# Substitutions in a minibinder against TsaE

The target is the bacterial tRNA threonylcarbamoyladenosine biosynthesis protein TsaE.

Target sequence: MSTEQTLVIKSTSLDNTLEIANNLAKNLKGGEVIELVSDLGGGKTSFVKGLANGIGVKEKVHSPSFTISGEHQGDTLKIYHFDFYRLKELGIMAQELEEILEDKSSVVVIEWADIVEDILPADTLIIHIKVTSENRRNLEIHYNDKNKYLIPRQYLTS

Starting binder sequence: NPPRYTYVYTLDEGEDIDDVIEEFREDIEELEEELGPDAHVTDEQFEKLADAIREAKENPGEVQEQSVTIKADGRDVVITIIVIVQ

Every structure and every effect on binding described here is a computational prediction, not an experimental measurement.

## The first strand and its flanking loops

Step 1 makes two substitutions in the starting binder, Y9Q and E15Q, and the pair is strongly disfavored by the calculation. In the baseline, binder Y9 on the first strand lies against target K10, and binder E15 in the following loop forms a salt bridge with target R136. The glutamines remove both an aromatic surface and a negative charge. Either loss could matter, but the variant cannot be placed reliably on the target, and the starting design remains the baseline.

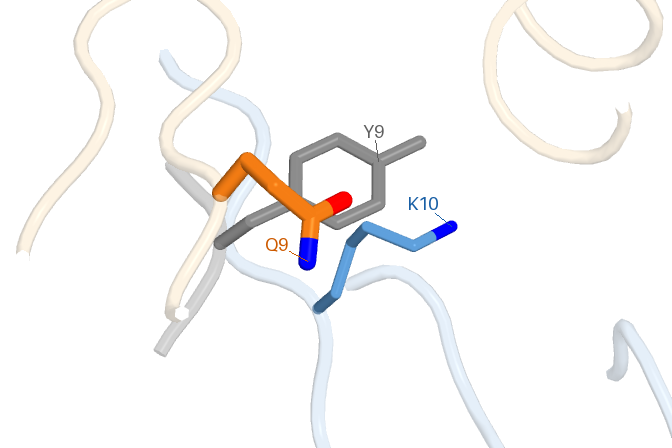
Binder Y9Q beside target K10, with the old side chain in gray, the new one in orange and the target in blue. In every panel, a dashed line is a polar contact in that particular model; the text follows the consensus of the predictions, so the two can differ.

Step 2 pairs N1R with Y7F and is predicted to weaken binding greatly. Binder N1, at the tip of the chain, rests on target T3, while binder Y7 on the first strand covers target V8. Arginine adds length and positive charge, and phenylalanine keeps the ring but drops the hydroxyl. With no dependable model of the new complex, the contacts do not explain so large an effect. Neither substitution is kept.

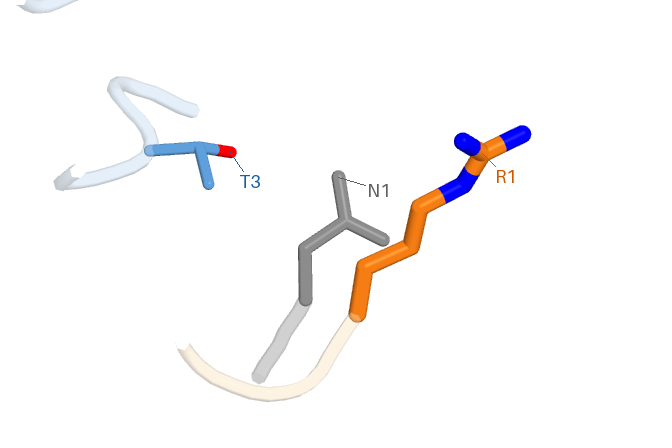
Binder N1R near target T3, with the variant overlaid on the earlier pose.

Step 3 tries Y9E alone, which is expected to hurt binding. A glutamate might seem a natural partner for target K10, yet the calculation finds no clear placement for this variant. A lysine offers a long hydrocarbon stem as well as a charge, and the ring of binder Y9 probably suits that stem better than a carboxylate does. The baseline is unchanged.

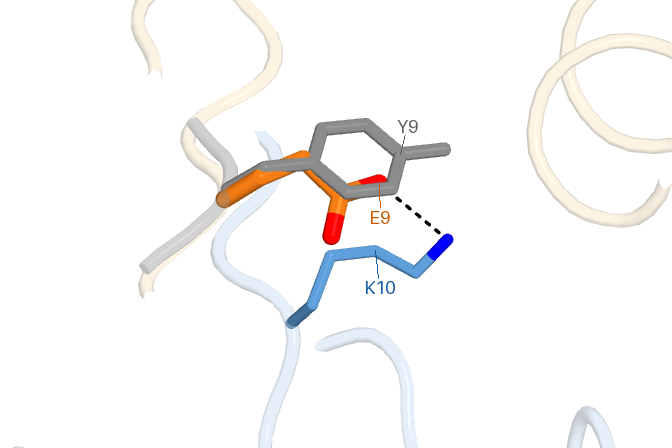
Binder Y9E next to target K10.

Step 4 introduces R4N in the loop before the first strand, and this variant is predicted to bind more tightly. Binder R4 leans on target Q5 and makes a backbone hydrogen bond with target T6. N4 gives up the Q5 contact but keeps the hydrogen bond, which needs no long side chain. Farther away, binder E34 gains a salt bridge with target K130, so the benefit may be indirect. R4N enters the baseline.

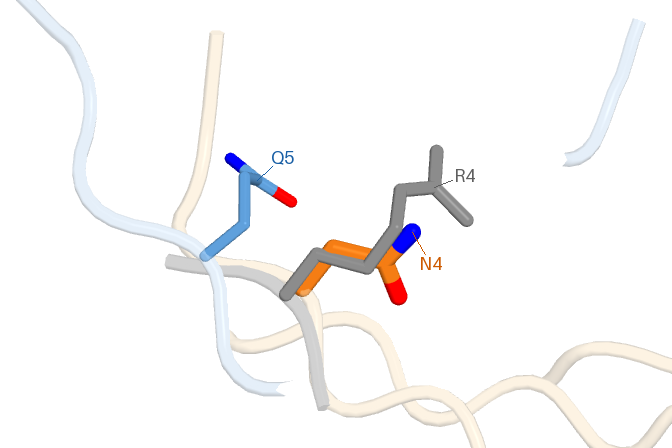
Binder R4N alongside target Q5.

## The helix and the edges of the interface

Step 5 places D27W in the binder's first helix. The calculation strongly disfavors it. Binder D27 forms a salt bridge with target K10 and a hydrogen bond with target N138. Tryptophan cannot supply the charge and is probably too bulky for this polar patch, though the variant has no trustworthy pose to inspect. D27 stays.

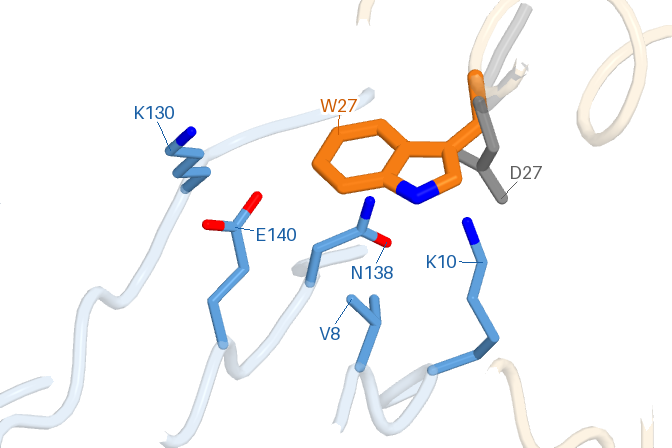
Binder D27W superimposed on the earlier pose, among target V8, K10, K130, N138 and E140.

Step 6 combines P2V, near the binder's N terminus, with E65Y on its second strand, and binding is predicted to weaken. Binder V2 only grazes target T3 and Q5, as the proline does. Binder E65 brushes target T157, whereas Y65 finds no lasting partner. The salt bridge from binder E34 to target K130 also disappears, which may matter more than either local change. Both substitutions are dropped.

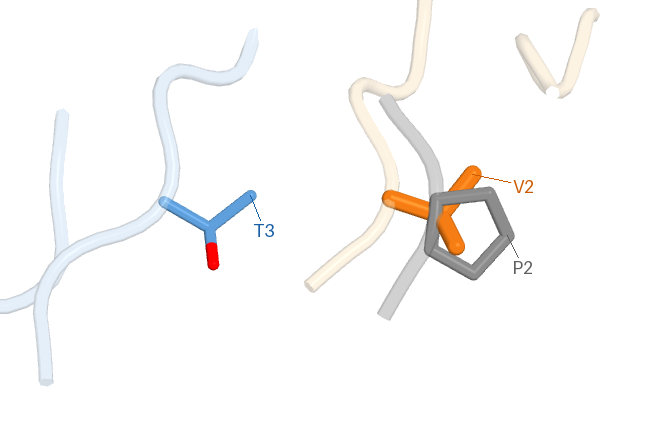
Binder P2V near target T3.

Step 7 brings in Y5K and E30K, giving a design predicted to bind far more weakly. Binder Y5 sits against target T6, and binder E30 pairs with target K130 while lying near the like-charged target E140. Neither new lysine holds a contact, so K30 does not take advantage of that nearby acid.

The binder also shifts. Its V8 now meets target I9 and its Y9 hydrogen-bonds to target K10, but along the helix E23 loses its packing against target K10, D27 its bond to target N138, and E34 its bridge to target K130. Repulsion between binder K30 and target K130 is a plausible cause, although Y5K may contribute. The baseline still carries only R4N.

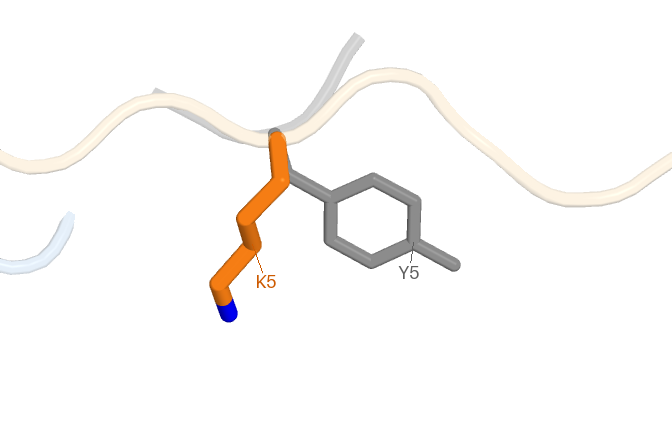
Binder Y5K, with the old binder overlaid on the new pose and no target residue close enough to draw.

## Strand side chains and helix charges

Step 8 tests Y5T with D16S, a combination favored by the calculation. Binder T5 touches target T6 as the tyrosine does, and binder P3 gains a contact with target Q5. Binder position 16, in a loop, has no stable target contact as either aspartate or serine. Threonine is branched at its beta carbon and generally suits strands, so it may steady this segment, but the two effects cannot be separated. Both substitutions join the baseline.

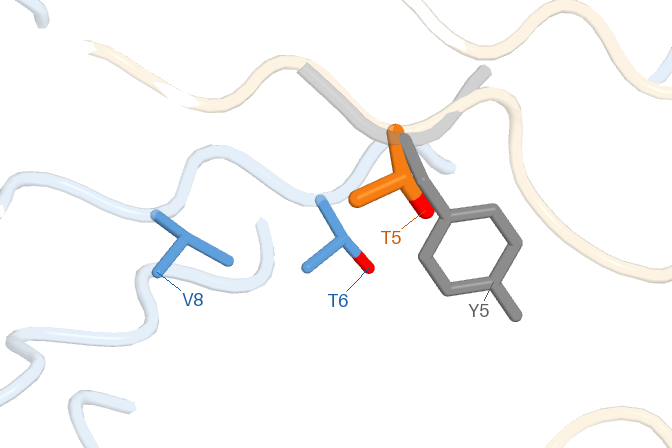
Binder Y5T beside target T6 and V8.

Step 9, Y7V, is expected to hurt binding severely. Binder Y7 lies over target V8, and with valine in its place no convincing complex emerges. Valine also suits strands, so that preference is evidently not enough here. The reach and broad face of the tyrosine seem to matter, and Y7 is retained.

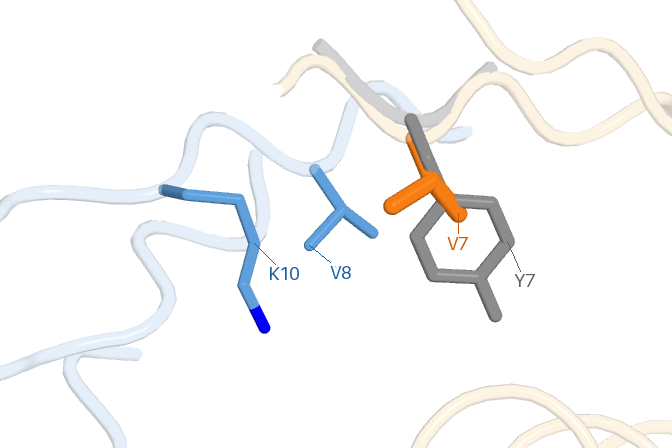
Binder Y7V laid over the earlier pose, with target V8 and K10.

Step 10 changes the helix with E30A and E34F, and predicted binding falls sharply. Both binder glutamates form salt bridges with target K130, and both sit close to target E140. Nonpolar replacements would relieve that repulsion but also remove the attraction. The variant's placement is uncertain, so it is only an inference that the salt bridges outweigh their cost. Both glutamates stay.

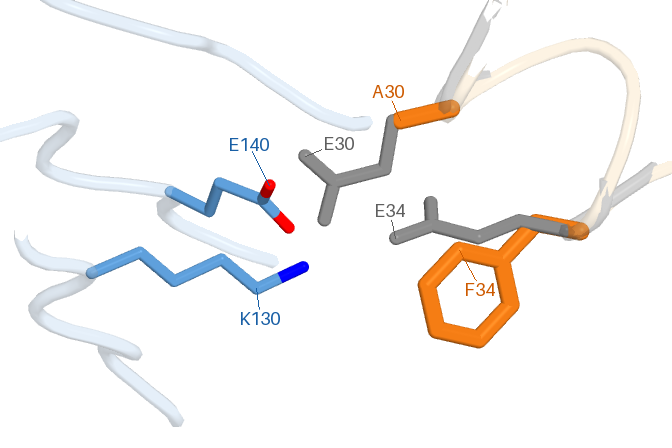
Binder E30A and E34F overlaid on the earlier pose, near target K130 and E140.

Step 11 couples Y9F with E23N and is predicted to strengthen binding. Binder F9 keeps the ring against target K10, suggesting that the hydroxyl is dispensable. In the baseline, binder E23 on the helix presses against target K10 and forms salt bridges with it and target R136. N23 replaces these with a hydrogen bond to K10.

The contacts alone do not explain why this trade helps. Perhaps a shorter, neutral side chain is enough because binder D27 and E15 already pair with those target charges. Neither substitution can be credited alone, and both are carried forward.

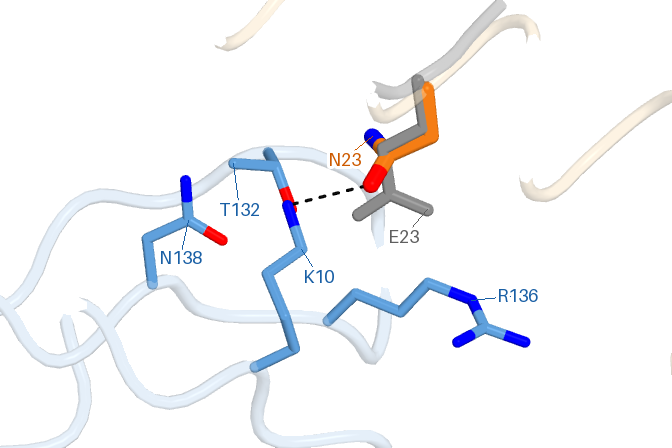
Binder E23N among target K10, T132, R136 and N138.

Step 12 applies T5Y and V8A to the first strand, and the calculation disfavors the result. The restored binder Y5 still touches target T6, but the contact between binder P3 and target Q5 is lost, mirroring step 8. Binder A8 retains the backbone hydrogen bonds to target V8 and K10 and still meets target Y155, although a methyl group presumably covers less of that ring than valine does. Either change could be responsible, so the baseline keeps T5 and V8 without a verdict on each.

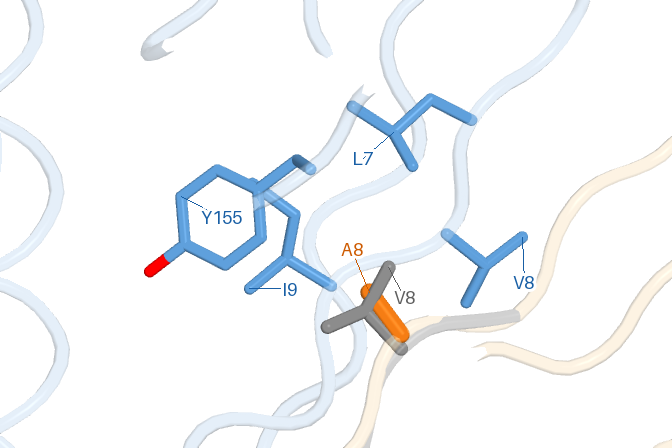
Binder V8A with target L7, V8, I9 and Y155.

Step 13 joins Y7A to E34S. This design is predicted to bind much more weakly. Alanine removes the binder ring that covers target V8, and serine lacks the length and charge with which binder E34 reaches target K130. No reliable pose results. The outcome agrees with steps 9 and 10 without showing which loss dominates, and the pair is set aside.

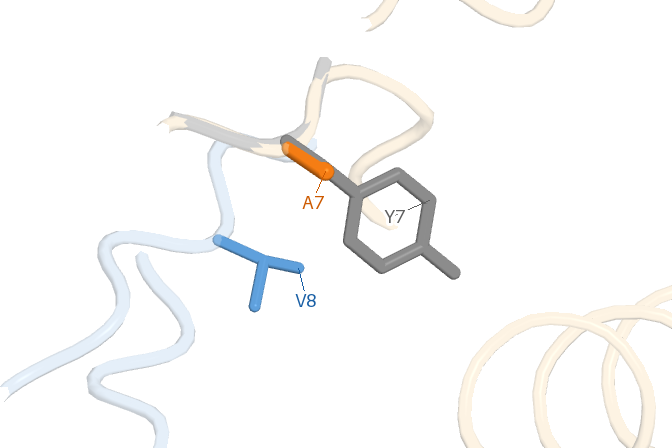
Binder Y7A superimposed on the earlier pose beside target V8.

## Around target K10

Step 14 revisits D27W, now with E34Q, and is strongly disfavored by the calculation. The binder loses the charges that pair with target K10 and K130, along with the aspartate that hydrogen-bonds to target N138. The new contacts cannot be assigned with confidence. Since D27W alone has a large predicted cost in step 5, this says little about E34Q. The baseline stands.

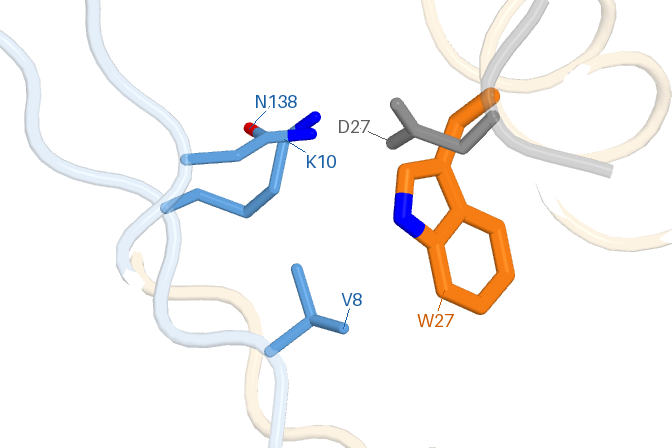
Binder D27W overlaid on the earlier pose, with target V8, K10 and N138.

Step 15 makes F9W and D27Q, which together are expected to hurt binding greatly. Binder F9 and D27 both engage target K10, one by packing and the other by charge, and D27 also bonds to target N138. Tryptophan enlarges the ring, while glutamine is longer than aspartate and neutral. Crowding or the lost charge could account for the result, but there is no well-defined complex to distinguish them. Neither substitution is adopted.

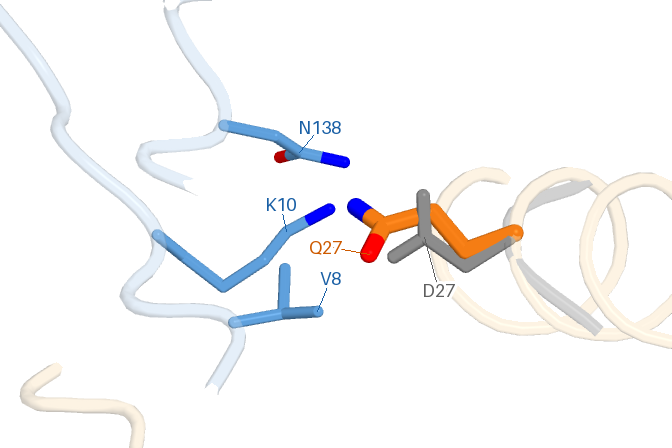
Binder D27Q superimposed on the earlier pose, near target V8, K10 and N138.

## The whole interface

The best design is the baseline from step 11, carrying R4N, Y5T, Y9F, D16S and E23N. It is predicted to bind far more tightly than the starting design, and its interface is modelled with confidence.

Final binder sequence: NPPNTTYVFTLDEGESIDDVIENFREDIEELEEELGPDAHVTDEQFEKLADAIREAKENPGEVQEQSVTIKADGRDVVITIIVIVQ

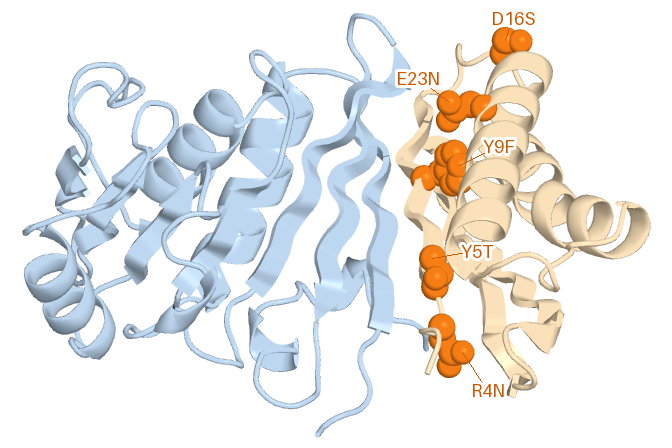
The whole final complex, with the target in pale blue, the binder in pale orange and side chains that differ from the start as orange spheres.

The predictions favor a binder that pairs its first strand with the target's, through backbone hydrogen bonds from binder N4, T6 and V8 to the stretch spanning target T6 to K10. Along this segment they favor asparagine over arginine at binder position 4, tyrosine at 7 over target V8, and tyrosine or phenylalanine at 9 against target K10. Threonine at binder position 5 and valine at 8, the latter against target Y155, are supported only by paired substitutions. Binder P3 rests on target Q5, and binder T80 and I82 on target T157, though these positions are never varied.

Beside the strand, the predictions favor acids facing the target's basic residues: binder D27 for target K10, binder E30 and E34 for target K130, and binder E15 for target R136. Of these, only D27 is tested alone. Binder position 23 can instead be a neutral hydrogen-bonding residue. The changes to avoid, by these calculations, are small side chains at binder position 7, glutamate or glutamine in place of the ring at 9, tryptophan at 27, and combinations that remove or reverse the negative charges facing target K130.